Target, a MORN repeat protein from Pseudonocardiaceae: MRVSSDETTMDSTSRVLHHGRPFTGELVDTDEEGSTVAITTYAYGIEHGPQQEWYANGAKQLKGQCERGAAVGEWRRWHPNGQLAEYNLFNKYGELLRLQRWDDAGTLLEDRGSGVTRSL

Starting binder, a nanobody (each chain is numbered sequentially, with no antibody scheme): EVQLVESGGGVVQPGGSLRLSCAASGFTLSDNVNYWYRQAAGIERELIASIYPDGGTEYVDSVKGRFTISRDNSENTMYLQMNSLRAEDTGLYYCASLLGVGPGSPIKYLYWGQGTLVTVSS

The predicted pose of the binder on its target:
């Protein structure tokens, strides 16, 4: 099911509602010109599945996926000029394993590797 | 540096009570959604309670009426009050916070504490 964000609300627990119920499906955000700027996938009102955003000119801005509200796997964000701006890697528990950031000229600004598991 | 430190776990008899604490540093708890999870041996971690920035709370059915999540903003600490404990409540209890990866990024990740063990046995 795909609905416009204009048809949704958010309850006190930050769940997305459609017709007063927790939403399952794809939520589409459009700008004032009618261009799609985000498609966000939900299960029972919480981000679950693919997450994608675009700049108004149609260029990619963000791509990744969630499980139960937390980012998992690989996430990428781009500058408007198409240069990669951010790479993040998450494990299945939503823990950040790697973060890299670049400026719009491709200069590396930050590169952090979250270590493996915490000591027990 | 971001840190979450759980404490208050232990051995308790059925029907007993425990209060778990989760002290946060490096970020403000009240700016984020925070959770308690638990993990029994051999199964996946289970979300049991949530507290939102506005103070709203949510619980899974198995703990409603027995467990209470709360937050002390001046101590940057959240709590899980566990009453009427049962054998099936035995497990490793984690606090977790849903944090942003950086300024201007919409991406959020879960940051986990190390866990505190709760054992309910006679």
């Amino acid at each position: 099911m795909r609905v416009s964000s204009d048809e949704t609300t958010m309850d006190s627990t930050s769940r997305v509602l459609h017709h007063g119920r927790p939403f399952t499906g794809e939520l589409v955000d459009t700008d004032e010109e009618g261009s799609t700027v985000a498609i966000t996938t939900y299960a029972y009102g919480i981000e679950h599945g693919p997450q994608q955003e675009w700049y108004a000119n149609g260029a990619k801005q963000l791509k990744g996926q969630c499980e139960r509200g937390a980012a998992v796997g690989e996430w990428r964000r781009w500058h408007p000029n198409g240069q990669l701006a951010e790479y993040n890697l998450f494990n299945k528990y939503g823990e950040l394993l790697r973060l890299q950031r670049w400026d719009d000229a491709g200069t590396l600004l930050e590169d952090r590797g979250s270590g493996v598991t915490r000591s027990l | 540096e971001v840190q979450l430190v759980e404490s208050g776990g232990g051995v308790v008899q059925p029907g007993g009570s425990l209060r778990l604490s989760c002290a946060a540093s490096g970020f403000t708890l009240s700016d984020n959604v925070n959770y308690w999870y638990r993990q029994a041996a051999g199964i996946e971690r289970e979300l049991i309670a949530s507290i939102y920035p506005d103070g709203g709370t949510e619980y899974v059915d198995s703990v409603k009426g027995r467990f209470t999540i709360s937050r002390d903003n001046s101590e940057n600490t959240m709590y899980l009050q566990m009453n009427s404990l049962r054998a099936e409540d035995t497990g490793l209890y984690y606090c977790a916070s849903l944090l942003g990866v950086g300024p201007g990024s919409p991406i959020k990740y879960l940051y986990w504490g190390q866990g505190t063990l709760v054992t309910v046995s006679s």

The site spanned several target strands and their adjoining loops. The binder's CDR3 lay against strand residues L62, W75 and F90 and formed backbone hydrogen bonds with loop residues A71 and G94. Its framework met target Y93 and E95, while CDR2 reached target T13 and R15. Every structure and outcome here came from computation, not from measurement.

The first candidate was D54→L/L110→N. In CDR2, D54 grazed target S12; in CDR3, L110 rested on target A70 and G94 and shared a backbone hydrogen bond with G94. The pair ranked higher than the start and became the incumbent, the design to which further mutations were added. L54 remained peripheral, while N110 gave up A70, kept both G94 interactions and hydrogen-bonded to the target's Y93 backbone. That bond offered a plausible explanation, although the two mutations were not separated.

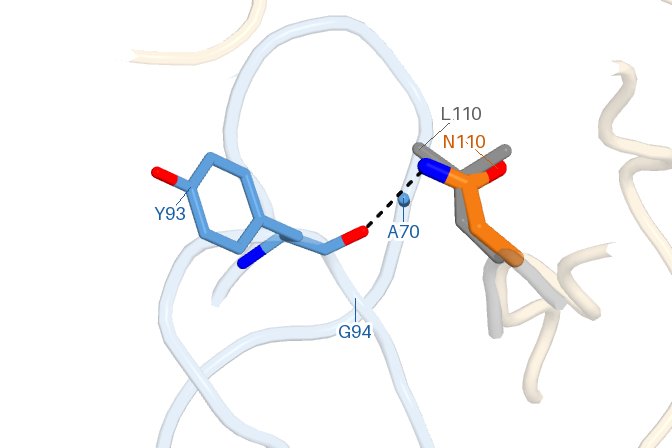
L110→N beside target A70, Y93 and G94, with the old side chain gray, the new one orange and target residues blue. Here and below, any dashes link polar atoms that lie close in one sampled model; the description keeps to bonds found in a majority of the models.

G56→A/N110→F altered a CDR2 glycine that skimmed target S12 and T13, along with the asparagine bonded to target Y93. The modelled interaction weakened. A56 made the same marginal contacts, whereas F110 lay against target A70, Y93 and G94 without the side-chain hydrogen bond, and binder Y109 lost contact with target L96. Added packing apparently could not replace the polar bond.

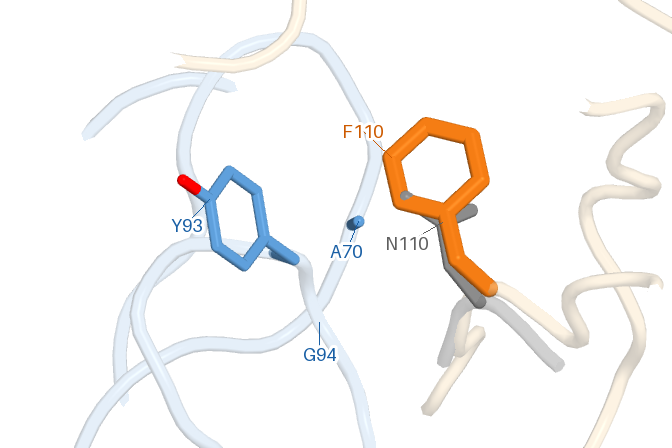
N110→F with target A70, Y93 and G94.

P106→R replaced a CDR3 proline that sat against target L62. This candidate scored below the incumbent. The arginine formed a salt bridge with target E53 but left L62, and binder V101 separated from target F90. The charge pair seemed to be worth less than the nonpolar contact or the loop rigidity that proline supplied.

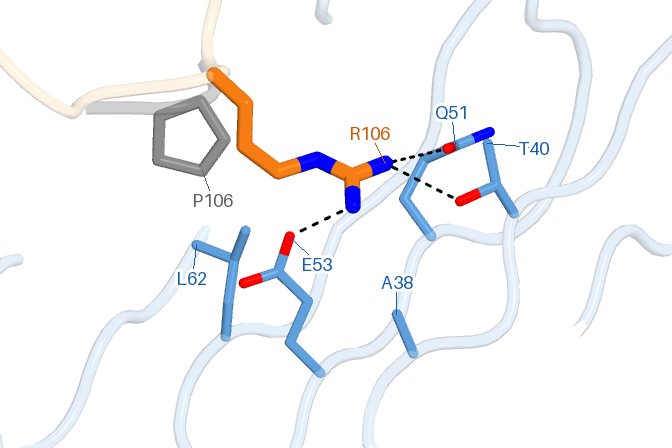
P106→R near target Q51, E53 and L62.

V101→R put a long, charged side chain where a CDR3 valine had touched target F90. The predicted effect was negative. The new arginine paired with target E86 but also approached the target's own R101, so repulsion and lost hydrophobic contact probably outweighed the salt bridge.

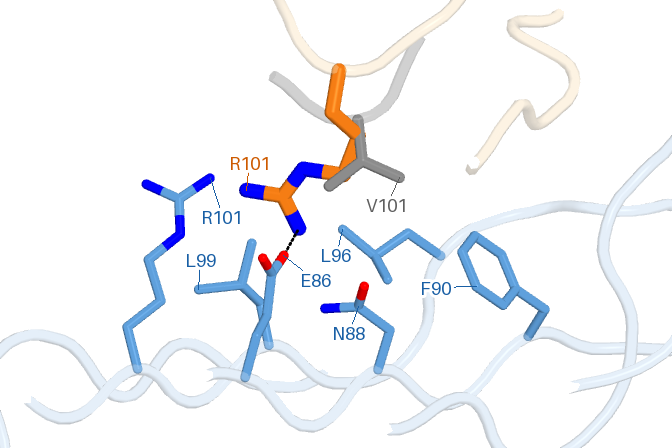
Binder V101→R among target E86, F90 and R101.

With P106→S, a small polar residue took the proline's place beside target L62. The candidate ranked lower. Serine hydrogen-bonded to target E53, and again both the L62 contact and binder V101's contact with target F90 disappeared. Two very different side chains had made the same trade, suggesting that engaging E53 did not compensate for losing proline.

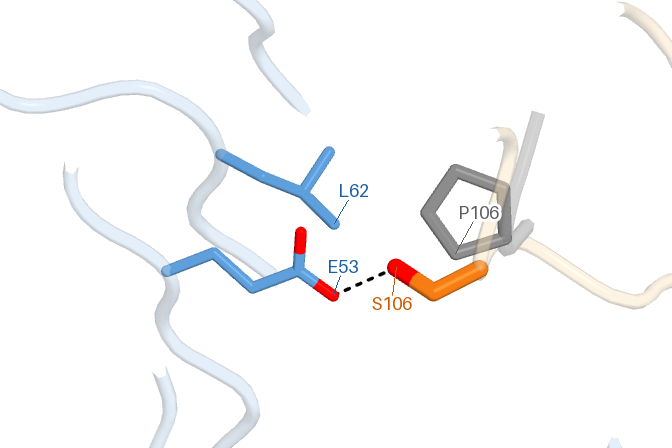
P106→S beside target E53 and L62.

V101→S/N110→F changed both the valine on target F90 and the asparagine at target Y93 and G94. It scored far below the incumbent. The binder could not be placed reliably, so no contacts were available to apportion the loss.

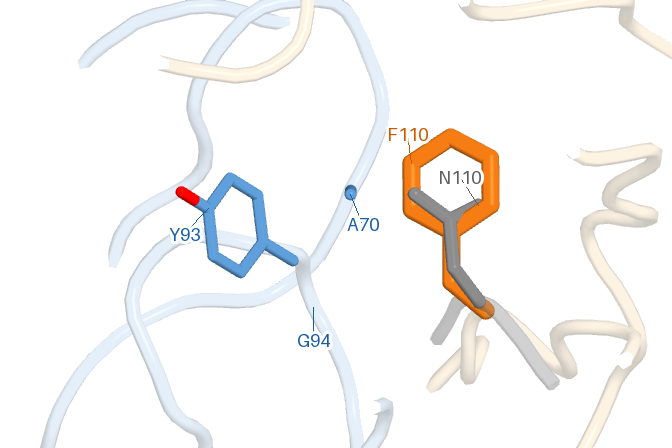
N110→F, one of the paired mutations, near target A70, Y93 and G94.

I107→L shifted a branch point in the CDR3 side chain that nestled among target L62, W75 and F90. The modelled interaction became much weaker, and the binding geometry was uncertain. Because leucine matches isoleucine in size and closely in hydrophobicity, the result implied a sensitivity to shape.

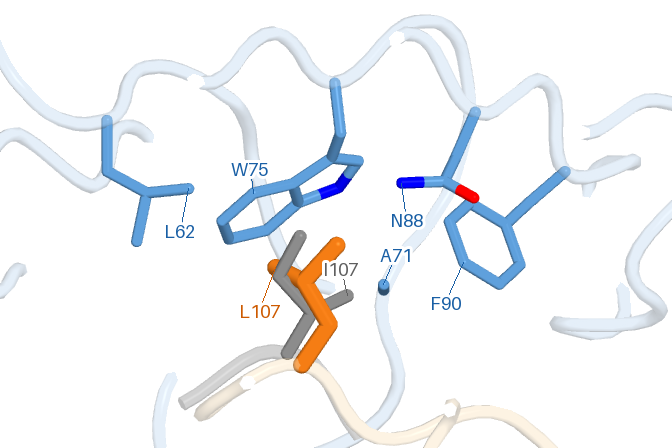
I107→L among target L62, W75 and F90.

I107→F presented an aromatic ring to the same three target residues. It ranked far lower, with no dependable model of the complex. The ring may have been too broad for a surface that accommodated isoleucine.

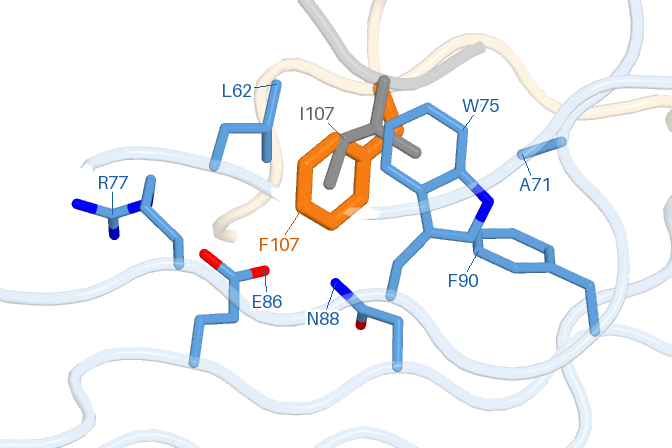
I107→F facing target L62, W75 and F90.

I107→F/N110→S combined that substitution in the hydrophobic cluster with a shortening of the residue bonded to target Y93. The predicted effect was strongly negative, and the binder's placement again remained unresolved. Since I107→F alone had incurred a large loss, little could be inferred about serine.

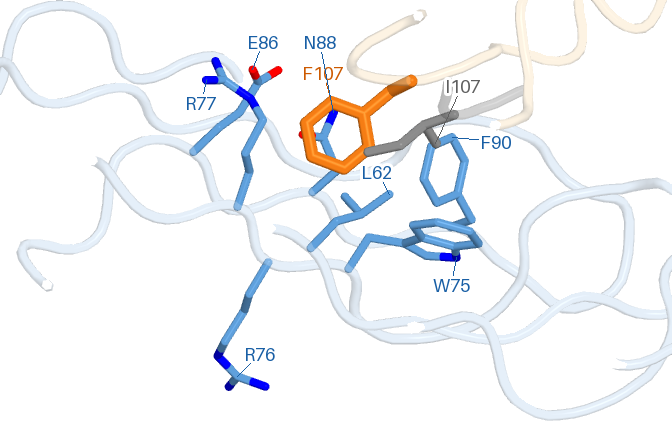
I107→F from the double mutant, with target L62, W75, N88 and F90.

G56→A, on its own, added a methyl group where the glycine brushed target S12 and T13. It scored above the incumbent and was carried forward. Alanine touched those residues just as lightly, so the contacts did not explain the gain. The result did, however, identify N110→F as the unfavorable half of the earlier G56→A/N110→F pair.

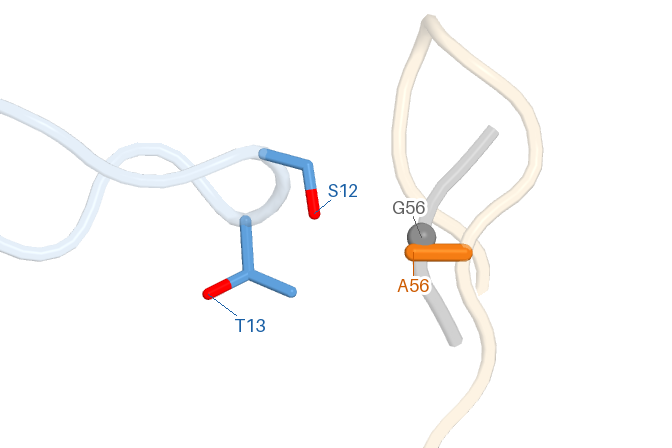
G56→A next to target S12 and T13.

Y109→F/N110→H removed the hydroxyl from a CDR3 tyrosine lying on target F90 and L96, and exchanged the amide bonded to target Y93 for an imidazole. The candidate fell far below the incumbent. No trustworthy arrangement of the complex emerged, and either mutation, or both, could have been responsible.

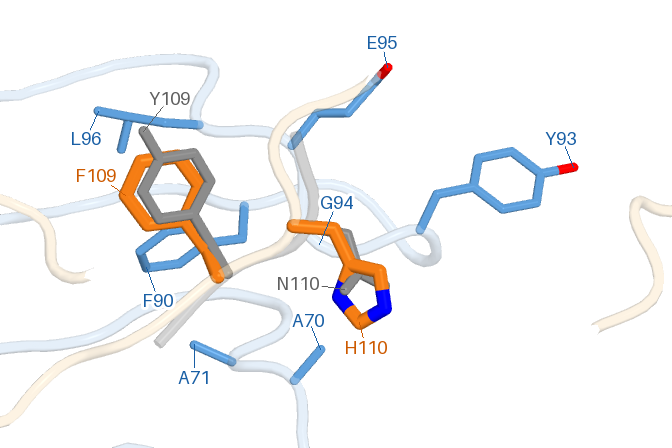
Y109→F/N110→H with target F90, Y93, G94 and L96.

In L54→N/N110→F, the leucine being replaced had no consistent target contact, while the asparagine still engaged target Y93 and G94. The modelled interaction weakened sharply. N54 gained a hydrogen bond to the target's S12 backbone; F110 touched target A70 and kept the G94 interactions but lacked the bond to Y93. This fitted the earlier cost of phenylalanine, though N54 may also have contributed.

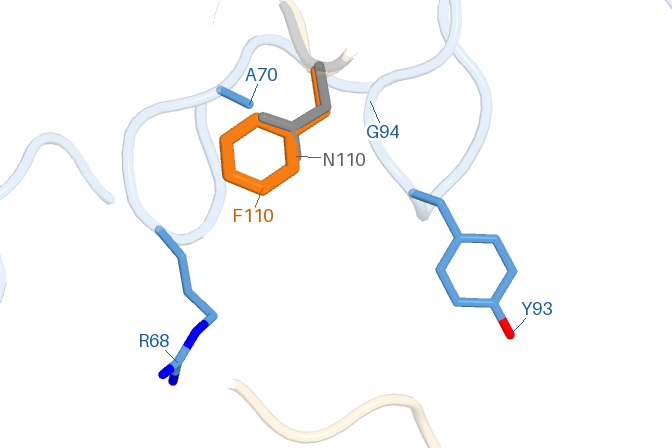
N110→F alongside target R68, A70, Y93 and G94.

I107→Y placed a phenol where isoleucine met target L62, W75 and F90. It ranked much lower. Tyrosine retained those neighbors and hydrogen-bonded to target N88. Elsewhere, binder E44, R45 and L54 gained interactions with target K92, Y93 and S12, respectively, while binder V101 lost target F90. The bulkier ring may have shifted the binder into a poorer fit despite the added contacts.

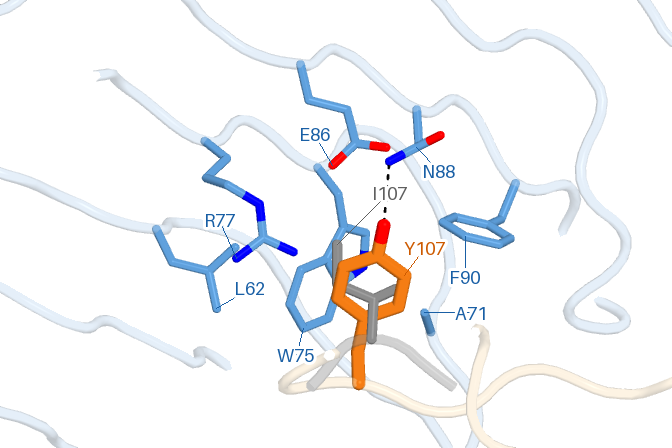
I107→Y amid target L62, W75, N88 and F90.

V101→L added one carbon to the side chain resting on target F90. The predicted effect was strongly positive, and this candidate became the incumbent. Leucine settled against target L96 and L99 in place of F90. Its longer reach probably let it cover this nonpolar patch without the charge conflict that arginine had introduced.

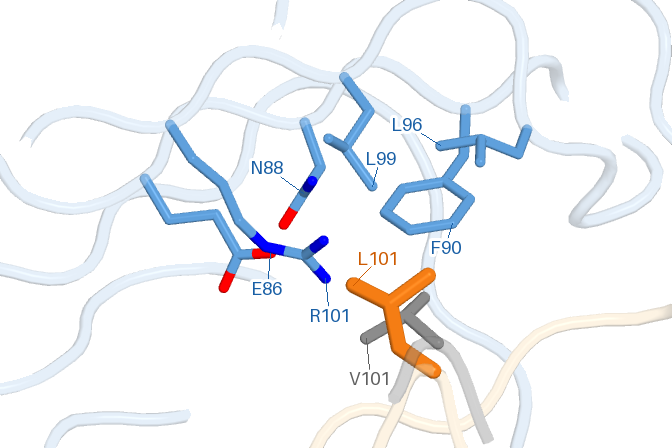
V101→L near target F90, L96 and L99.

L98→H substituted a polar ring for a CDR3 leucine in contact with target A70. It scored far below the incumbent. Histidine stayed on A70 and hydrogen-bonded to the target's G69 backbone, and binder E58 picked up target T13. These contacts did not account for the loss, although partly burying a polar ring may have cost more than its bond returned.

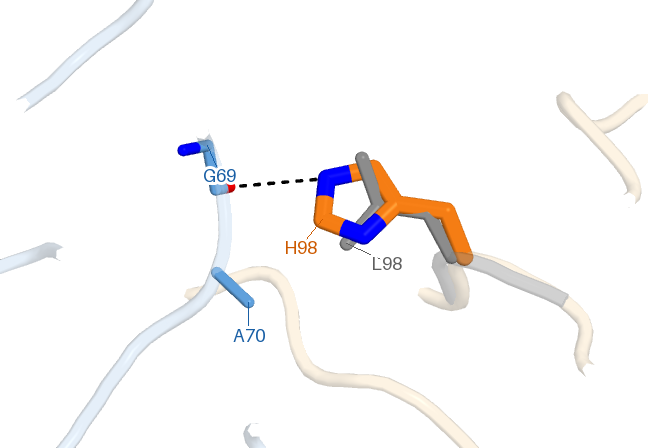
L98→H beside target G69 and A70.

The best design overall carried D54→L/G56→A/V101→L/L110→N and ranked far above the start: EVQLVESGGGVVQPGGSLRLSCAASGFTLSDNVNYWYRQAAGIERELIASIYPLGATEYVDSVKGRFTISRDNSENTMYLQMNSLRAEDTGLYYCASLLGLGPGSPIKYNYWGQGTLVTVSS

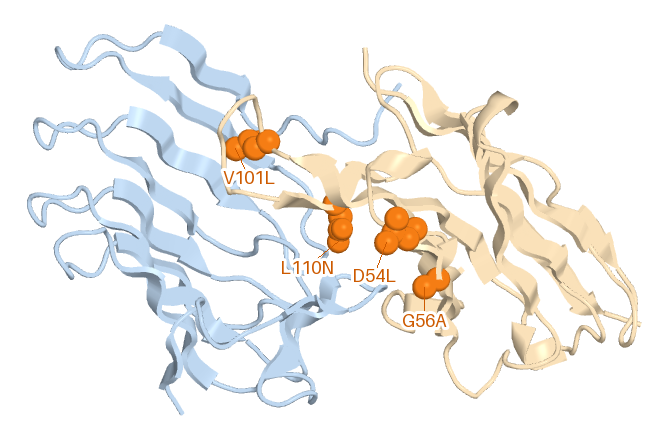
The final complex, with the target pale blue, the binder pale orange and side chains that differ from the start as orange spheres.

The predictions favored a closely fitted, largely nonpolar CDR3: isoleucine at 107 against target L62, W75 and F90, leucine at 101 reaching target L96 and L99, proline at 106 on target L62, and leucine at 98 on target A70. At 110 they preferred asparagine, bonded to the target's Y93 backbone, over phenylalanine, and at 56 alanine over glycine. Around this core, the best model placed binder Y109 on target F90, paired the backbones of binder K108 and N110 with target A71 and G94, and set framework R45 and W112 against target Y93. Salt bridges joined binder E44 and E58 to target K92 and R15. The predictions disfavored altered branching or aromatic bulk at 107, as well as the polar or charged replacements tried at 98, 101 and 106, even when these gained a hydrogen bond or salt bridge.